Nanobody substitutions against an archaeal nucleotidyl transferase domain protein

The target is a polymerase nucleotidyl transferase domain-containing protein from Archaea.

Target sequence: MEKQMKEGGILAIQKTGNVSFYTASRSEKYLLEKKLYNIRQLHESGLIEYIRIELSNPAIVLFGSYARGEDTEESDIDIYIETPSKNKAVLAKYEKQLKRKIQVFQHKNIKEITNLHLANNIINGLTLNNYIEVFT

Starting nanobody, numbered sequentially along the chain: EVQLVESGGGVVQPGGSLRLSCVASRISLSDATIAWYRQTPGNQRDWLATIKDDDSTNYADSVKGRFTVSRDNAKNTVYLQMNSLRPEDTALYYCRDFGYEYWGQGTLVTVSS

Here is the predicted structure of the unmutated complex.
């Protein structure tokens, strides 16, 4: 039962959107495919390139449920940006395009984040551009 | 175990005010990033406001100027002060912690005469 739902959940979601709640499984295959889809959507929207240009090729890390493929349609896109720049990206266009709130955490380096659970979430995220240096 | 609990919801008339509370068990909110959302039946959960670990805040346009998010470290609580409430603010309100990625069960706000 659970194995069938896991494998069938990916197909059911793609065919009918949200209609197959019982077939939307959290299988490893589903989570991988959802993660890959999410990464592709971020790149195809132009968001990653826009941040690269606007903030001088910063480190960009996707974290949270969207990075893990565990997101619902209501989940935010959580992004860490590592840059010395004081400029802020204007994200309204991309939030409309992706139909999600983009929660941005922008710092000069990861050590400025004193909440260790948040820092751990970021460190275990998906690096989409450049890199972060955790140890120095 | 870590839980987020929202409270302070209720019934108010248009133009009224409410203060919602987000309290966490077993973790400190003093350096947490907390956001408030609301949801009406059949609709997506809408983001309203975020308070970050450095106490910086931002707001959705629909609530800017009417809602204020704040933190009280002594009470380990994050608040959402809601002023000038309108019937369209009727919703189930949630808080979210970005470190542990927990959600509460929500607190209901009803704005009606």
């Amino acid at each position: 039962m659970e194995k069938q739902m896991k494998e069938g959940g990916i197909l059911a979601i793609q065919k009918t959107g949200n209609v197959s709640f019982y077939t939307a499984s959290r299988s490893e295959k589903y989570l991988l495919e959802k993660k890959l889809y999410n990464i592709r959507q971020l790149h195809e929207s132009g968001l990653i390139e826009y941040i690269r240009i606007e903030l001088s090729n910063p480190a960009i890390v996707l974290f949270g449920s969207y990075a893990r493929g565990e997101d619902t349609e209501e989940s935010d896109i959580d992004i860490y940006i590592e840059t010395p720049s004081k400029n802020k990206a204007v994200l309204a266009k991309y939030e409309k395009q992706l139909k999600r709130k983009i929660q941005v955490f922008q710092h000069k380096n990861i050590k400025e984040i004193t909440n260790l659970h948040l820092a751990n979430n970021i460190i275990n995220g998906l690096t989409l551009n450049n890199y972060i240096e955790v140890f120095t | 175990e870590v839980q987020l609990v929202e409270s302070g919801g209720g019934v108010v008339q248009p133009g009224g005010s409410l203060r919602l509370s987000c309290v966490a068990s077993r973790i400190s909110l003093s350096d947490a990033t907390i956001a408030w959302y609301r949801q009406t039946p059949g609709n997506q959960r809408d983001w309203l406001a975020t308070i970050k670990d450095d106490d910086s805040t931002n707001y959705a346009d629909s609530v800017k100027g009417r809602f204020t998010v704040s933190r009280d470290n002594a009470k380990n609580t994050v608040y959402l002060q809601m002023n000038s409430l309108r019937p369209e603010d009727t919703a189930l309100y949630y808080c979210r912690d970005f470190g542990y990625e927990y959600w509460g069960q929500g607190t209901l706000v009803t704005v009606s005469s």

All structures, and every verdict on whether binding improves, worsens or holds steady, come from computation rather than measurement.

The first mutant is T50Q+E101T. The nanobody's Thr50, in CDR2, hydrogen-bonds to target Gln103, and its Glu101, in CDR3, forms a salt bridge with target Arg68. The mutant comes out far behind the starting design in the prediction. It has no reliable bound model, but losing the charge that pairs with the arginine is a plausible cause.

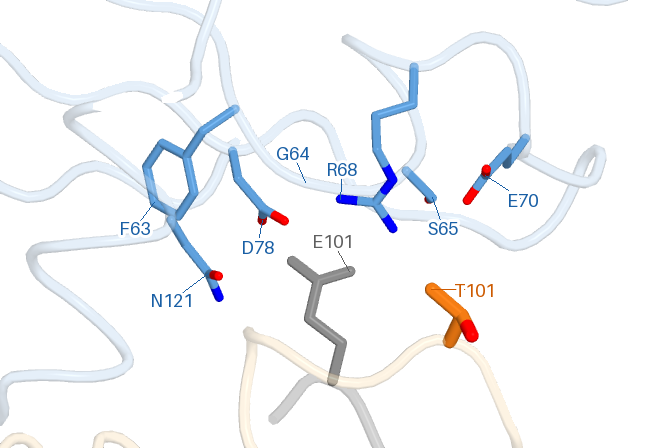
E101T overlaid on the starting pose near target Ser65, Arg68 and Asp78, with the old side chain gray, the new one orange and target residues blue. The close-ups each come from a single predicted structure, whose polar contacts are dashed; the text follows the consensus of the predictions, so the two can differ.

D31E+A32T+Y100D changes two loops. In CDR1, Asp31 rests against target Asn115 and hydrogen-bonds to it through both backbone and side chain, while Ala32 only grazes it. In CDR3, Tyr100 lies against target His117 and hydrogen-bonds to it. The predicted effect is strongly negative. The complex cannot be modelled with confidence, though a longer side chain at 31 might overshoot its partner.

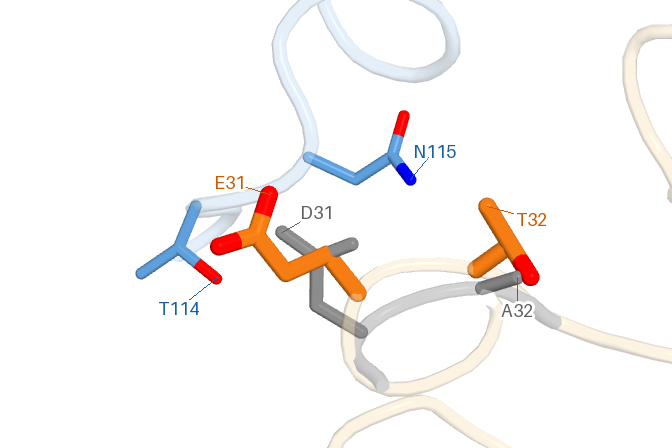
D31E and A32T overlaid on the starting pose near target Thr114 and Asn115.

D31H+N58L replaces the same aspartate along with CDR2 Asn58, which brushes target Lys101. This is a much poorer predicted binder. Its placement is uncertain; an imidazole ring may be too bulky to reproduce the close hydrogen bonds to target Asn115.

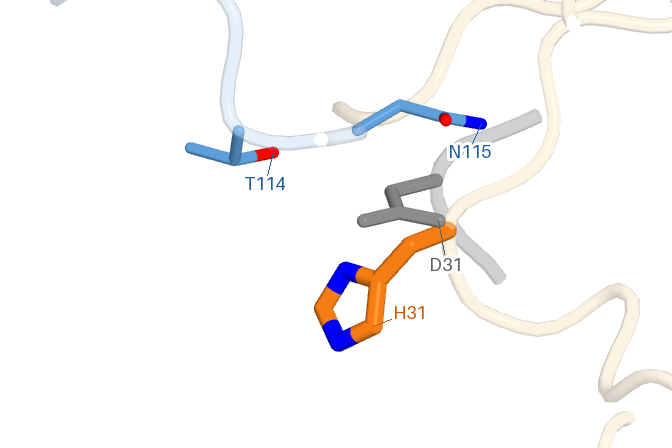
D31H near target Thr114 and Asn115.

In D53L+R96K+Y100R, CDR2 Asp53 starts in light contact with target Ile113 and Thr114, CDR3 Arg96 forms salt bridges with target Asp76 and Asp78, and Tyr100 meets target His117. The combination is expected to hurt badly. No dependable pose emerges. Lysine keeps the charge at 96, but may span two carboxylates less well than arginine's broad guanidinium group.

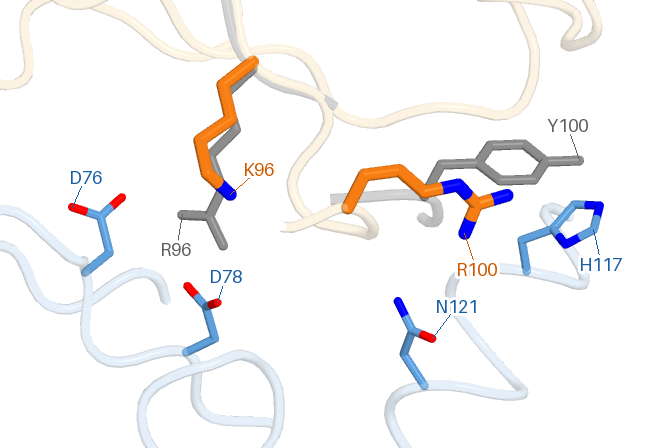
R96K and Y100R overlaid on the starting pose near target Asp76, Asp78 and His117.

A32Y+D53V alters two residues at the fringe of the target's Ile113 to Asn115 loop. The mutant is predicted to bind far worse. Without a credible bound model the cause is open, although light contact need not mean there is room for a tyrosine.

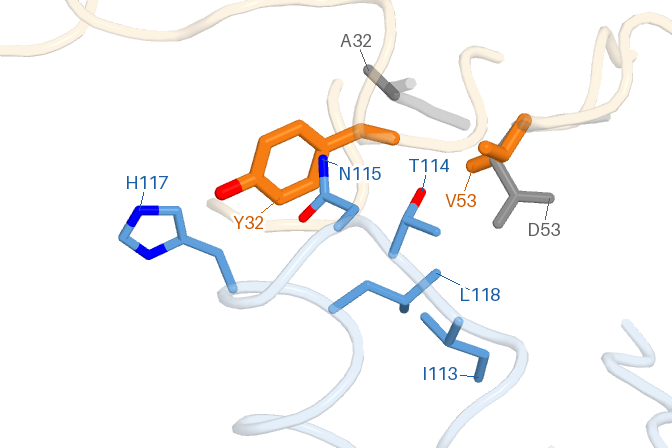
D53V and A32Y overlaid on the starting pose near target Ile113, Thr114 and Asn115.

F98Y+E101H lies entirely in CDR3. Phe98 sits against target Asp78, Gln103 and Phe105, with its backbone hydrogen-bonded to target Asn121, and Glu101 pairs with target Arg68. The prediction puts this mutant far behind. It finds no settled position, perhaps because histidine cannot replace the negative charge or the added hydroxyl crowds the ring's site.

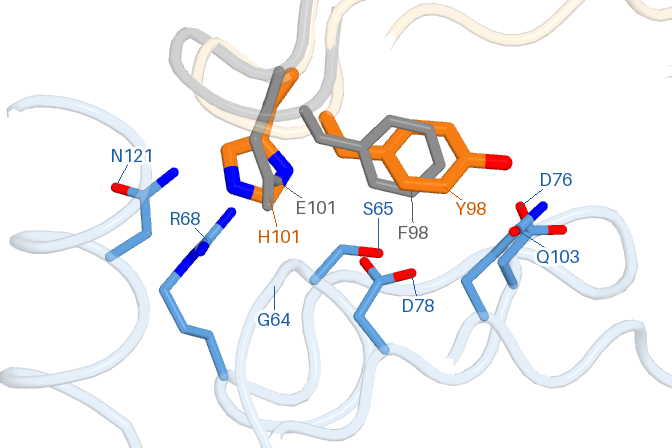
F98Y and E101H overlaid on the starting pose near target Arg68, Asp78 and Gln103.

D31Y+T33V+G99V enlarges Asp31, the partner of target Asn115, and changes two other contacts: CDR1 Thr33 touches target Phe105, and the backbone of CDR3 Gly99 hydrogen-bonds to target Asn121. These substitutions are expected to hurt greatly. The pose is unresolved. Tyrosine may not fit at 31, and valine may disfavor the backbone shape glycine allows at 99.

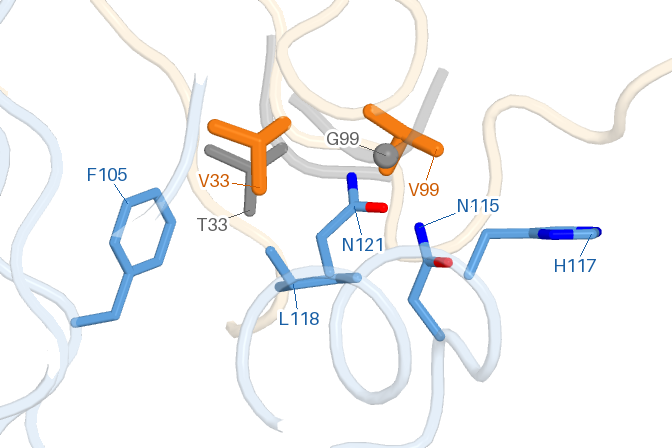
G99V and T33V near target Phe105, Leu118 and Asn121.

Next is T33V+K52N+E101D. Thr33 contacts target Phe105, CDR2 Lys52 hydrogen-bonds to the backbone of target Val104, and Glu101 pairs with target Arg68. The mutant is predicted to bind far better and becomes the current lead. Val33 touches both Phe105 and Leu118 of the target, a hydrophobic patch that should suit a methyl group better than a hydroxyl. Asp101 keeps the salt bridge and adds a hydrogen bond to the backbone of target Ser65, despite lying near the like charge of target Asp78. Asn52 only skims target Phe105.

Elsewhere, Asp53 gains hydrogen bonds to target Thr114, and framework Gln44 trades packing against target Glu74 for a bond to the backbone of target Lys99. Thr50 loses its bond to target Gln103. The improvement cannot be assigned to any one substitution.

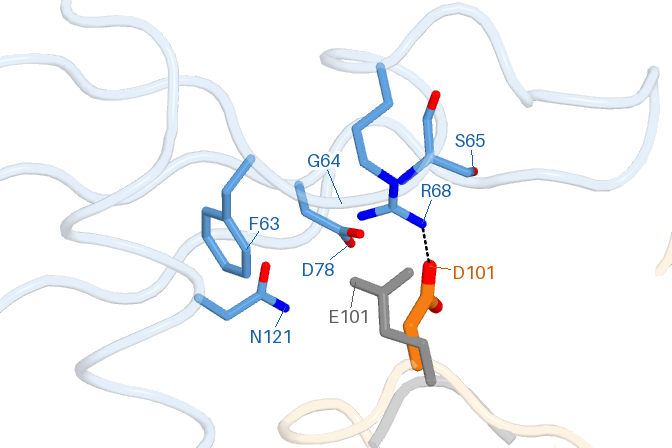
E101D near target Ser65, Arg68 and Asp78.

D31N+D55G, built on this new lead, replaces the aspartate at target Asn115 and a CDR2 aspartate with no lasting target contact. The predicted effect is positive, and both substitutions join the current lead. Asn31 keeps the contacts with target Asn115 and adds a hydrogen bond to the backbone of target Thr114, probably because its amide can donate a hydrogen while occupying the same space as the carboxylate. Gly55 stays off the target, so any contribution it makes would be indirect.

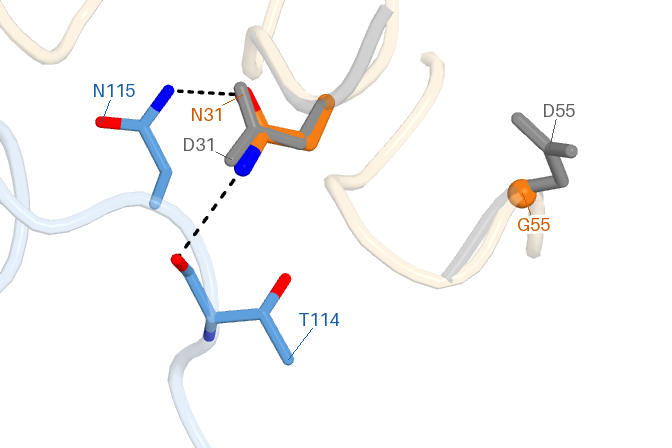
D31N and D55G, with target Thr114 and Asn115.

N52Q+Y100G lengthens Asn52, at the edge of target Phe105, and removes the ring that meets target His117. It is a far poorer predicted binder than the current lead. Gln52 gains nothing and Gly100 hardly reaches the histidine. Phe98 loses contact with target Asp78, while framework Arg45 exchanges packing and a backbone hydrogen bond with target Glu74 for a salt bridge. A second glycine beside Gly99 may leave CDR3 too flexible.

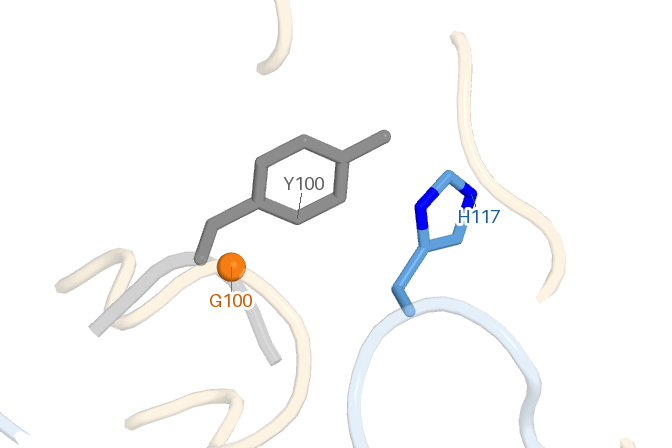
Y100G near target His117.

V33F+D53G+F98M changes three contacts: Val33 on target Phe105 and Leu118, Asp53 hydrogen-bonded to target Thr114 and Asn115, and Phe98 on target Asp78, Gln103 and Phe105. It comes out far behind in the prediction. No trustworthy complex results, but crowding at 33, lost side-chain bonds at 53 and loss of the flat ring at 98 could each contribute.

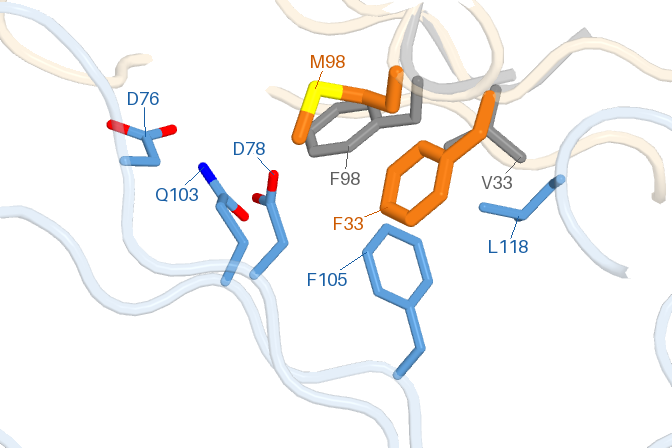
F98M and V33F overlaid on the earlier lead's pose near target Gln103, Phe105 and Leu118.

T57I+Y100T replaces CDR2 Thr57, which has no persistent target contact, and Tyr100, the partner of target His117. The pair is expected to help and is carried into the current lead. Ile57 stays clear of the target, Thr100 only brushes the histidine, and Asp101 gains a hydrogen bond to target Asn121. The tyrosine contact therefore looks dispensable. Branched threonine may support the loop better than glycine, though the contacts do not fully explain the gain.

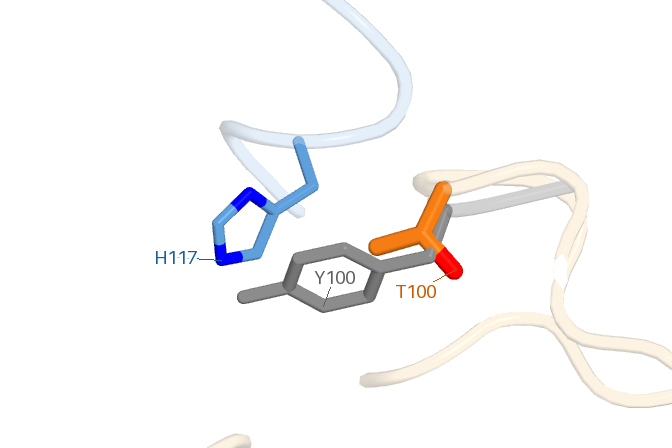
Y100T near target His117.

N31D+T100Y+D101G restores two starting residues and removes a side chain. Asn31 bonds to target Thr114 and Asn115, Thr100 grazes target His117, and Asp101 engages target Arg68 and Asn121. The mutant is predicted to bind much worse. Tyr100 recovers its histidine contacts, Asp31 loses the bond to target Thr114, and Gly101 makes no stable contact. Since an earlier lead carried both Asp31 and Tyr100, the missing carboxylate at 101 is the likeliest main cause.

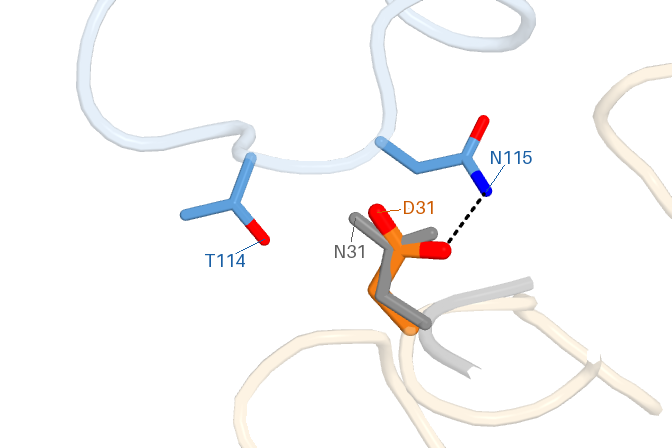
N31D near target Thr114 and Asn115.

F98V+D101T replaces the ring lying on target Gln103 and Phe105 and the aspartate paired with target Arg68. The predicted effect is large and negative. The binding mode is uncertain, but valine would cover less surface and threonine cannot form a salt bridge.

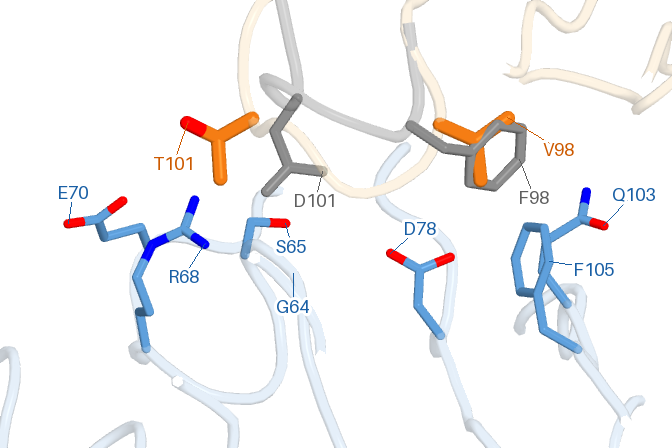
D101T and F98V overlaid on the earlier lead's pose near target Arg68, Gln103 and Phe105.

N31D+D101Y changes the amide at target Thr114 and Asn115 and the carboxylate at target Arg68 and Asn121. In the prediction it falls far behind the current lead. No convincing pose is found, which fits the pattern of every mutant lacking an acid at 101.

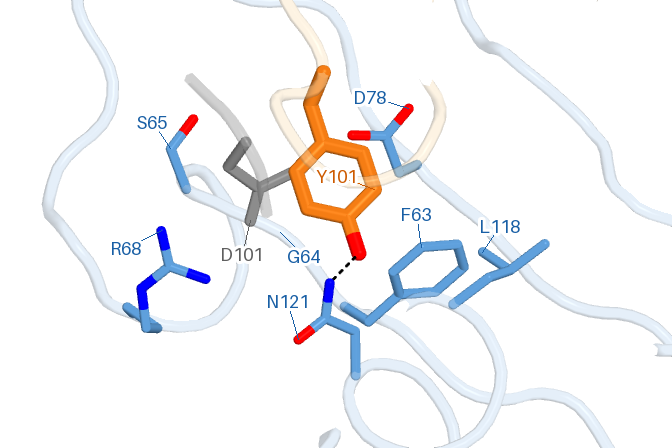
D101Y near target Ser65, Arg68, Asp78 and Asn121.

T50D+D53E concerns CDR2, where Thr50 now only skirts target Gln103 and Asp53 hydrogen-bonds to target Thr114 and Asn115. This is a much worse predicted binder. Asp50 remains marginal. Glu53 keeps the bonds to the target backbone and reaches target Ile113, but loses the bond to the threonine side chain. Ile27 and Thr100 settle against target His117, while Val33 leaves target Leu118 and Gln44 loses its bond to target Lys99. The longer acid may shift the nanobody, and a poorly paired charge at 50 could add to the cost.

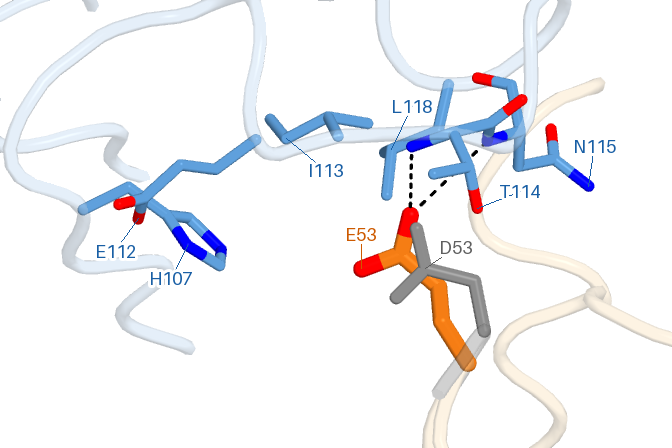
D53E near target Ile113, Thr114 and Asn115.

N31L+F98K replaces the amide bonded to target Thr114 and Asn115 and the ring on target Gln103 and Phe105. It is expected to hurt severely. The bound arrangement cannot be established, but leucine has no side-chain hydrogen bonds to offer, and lysine would put a charge against an aromatic surface.

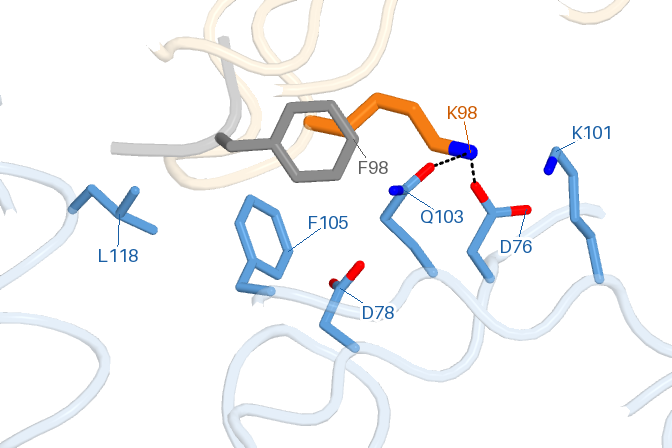
F98K near target Asp78, Gln103 and Phe105.

The best design overall carries D31N+T33V+K52N+D55G+T57I+Y100T+E101D. It is predicted to bind far better than the starting nanobody, with a confidently modelled interface.

Final sequence: EVQLVESGGGVVQPGGSLRLSCVASRISLSNAVIAWYRQTPGNQRDWLATINDDGSINYADSVKGRFTVSRDNAKNTVYLQMNSLRPEDTALYYCRDFGTDYWGQGTLVTVSS

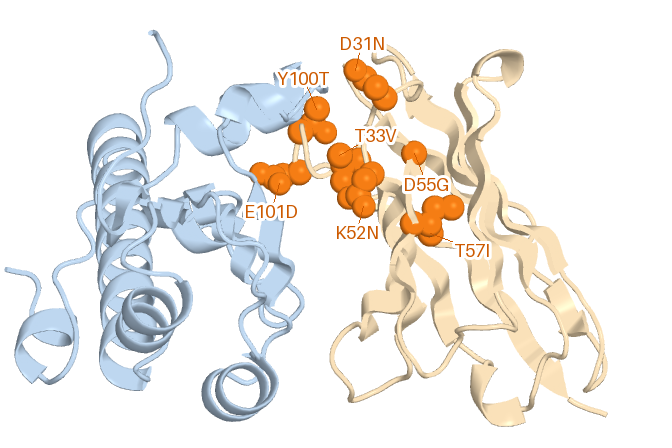
The final complex, with the target pale blue, the nanobody pale orange and side chains that differ from the start as orange spheres.

The predictions favor a CDR3 with an acid at 101, aspartate in the best design, for target Arg68 and Asn121; arginine at 96 for target Asp76 and Asp78; and phenylalanine at 98 for target Gln103 and Phe105. They favor a small hydrophobic residue at 33 for target Phe105 and Leu118, and short hydrogen-bonding side chains, Asn31 and Asp53, for the target's Thr114 and Asn115. Position 100 does not appear to need a ring.

The framework also carries part of the modelled interface, though it was never varied. Tyr37 bonds to target Asp76 and Gln103, Gln39 and Arg45 meet target Glu74, Gln44 bonds to the backbone of target Glu73 and Lys99, and Trp47 lies against target Lys101.

The predictions argue against removing the charge at 101, replacing Arg96 or Phe98, enlarging residues 31 to 33, lengthening Asp53 or making it nonpolar, and using glycine at 100. Every mutant combines substitutions, so these single-position preferences remain inferences.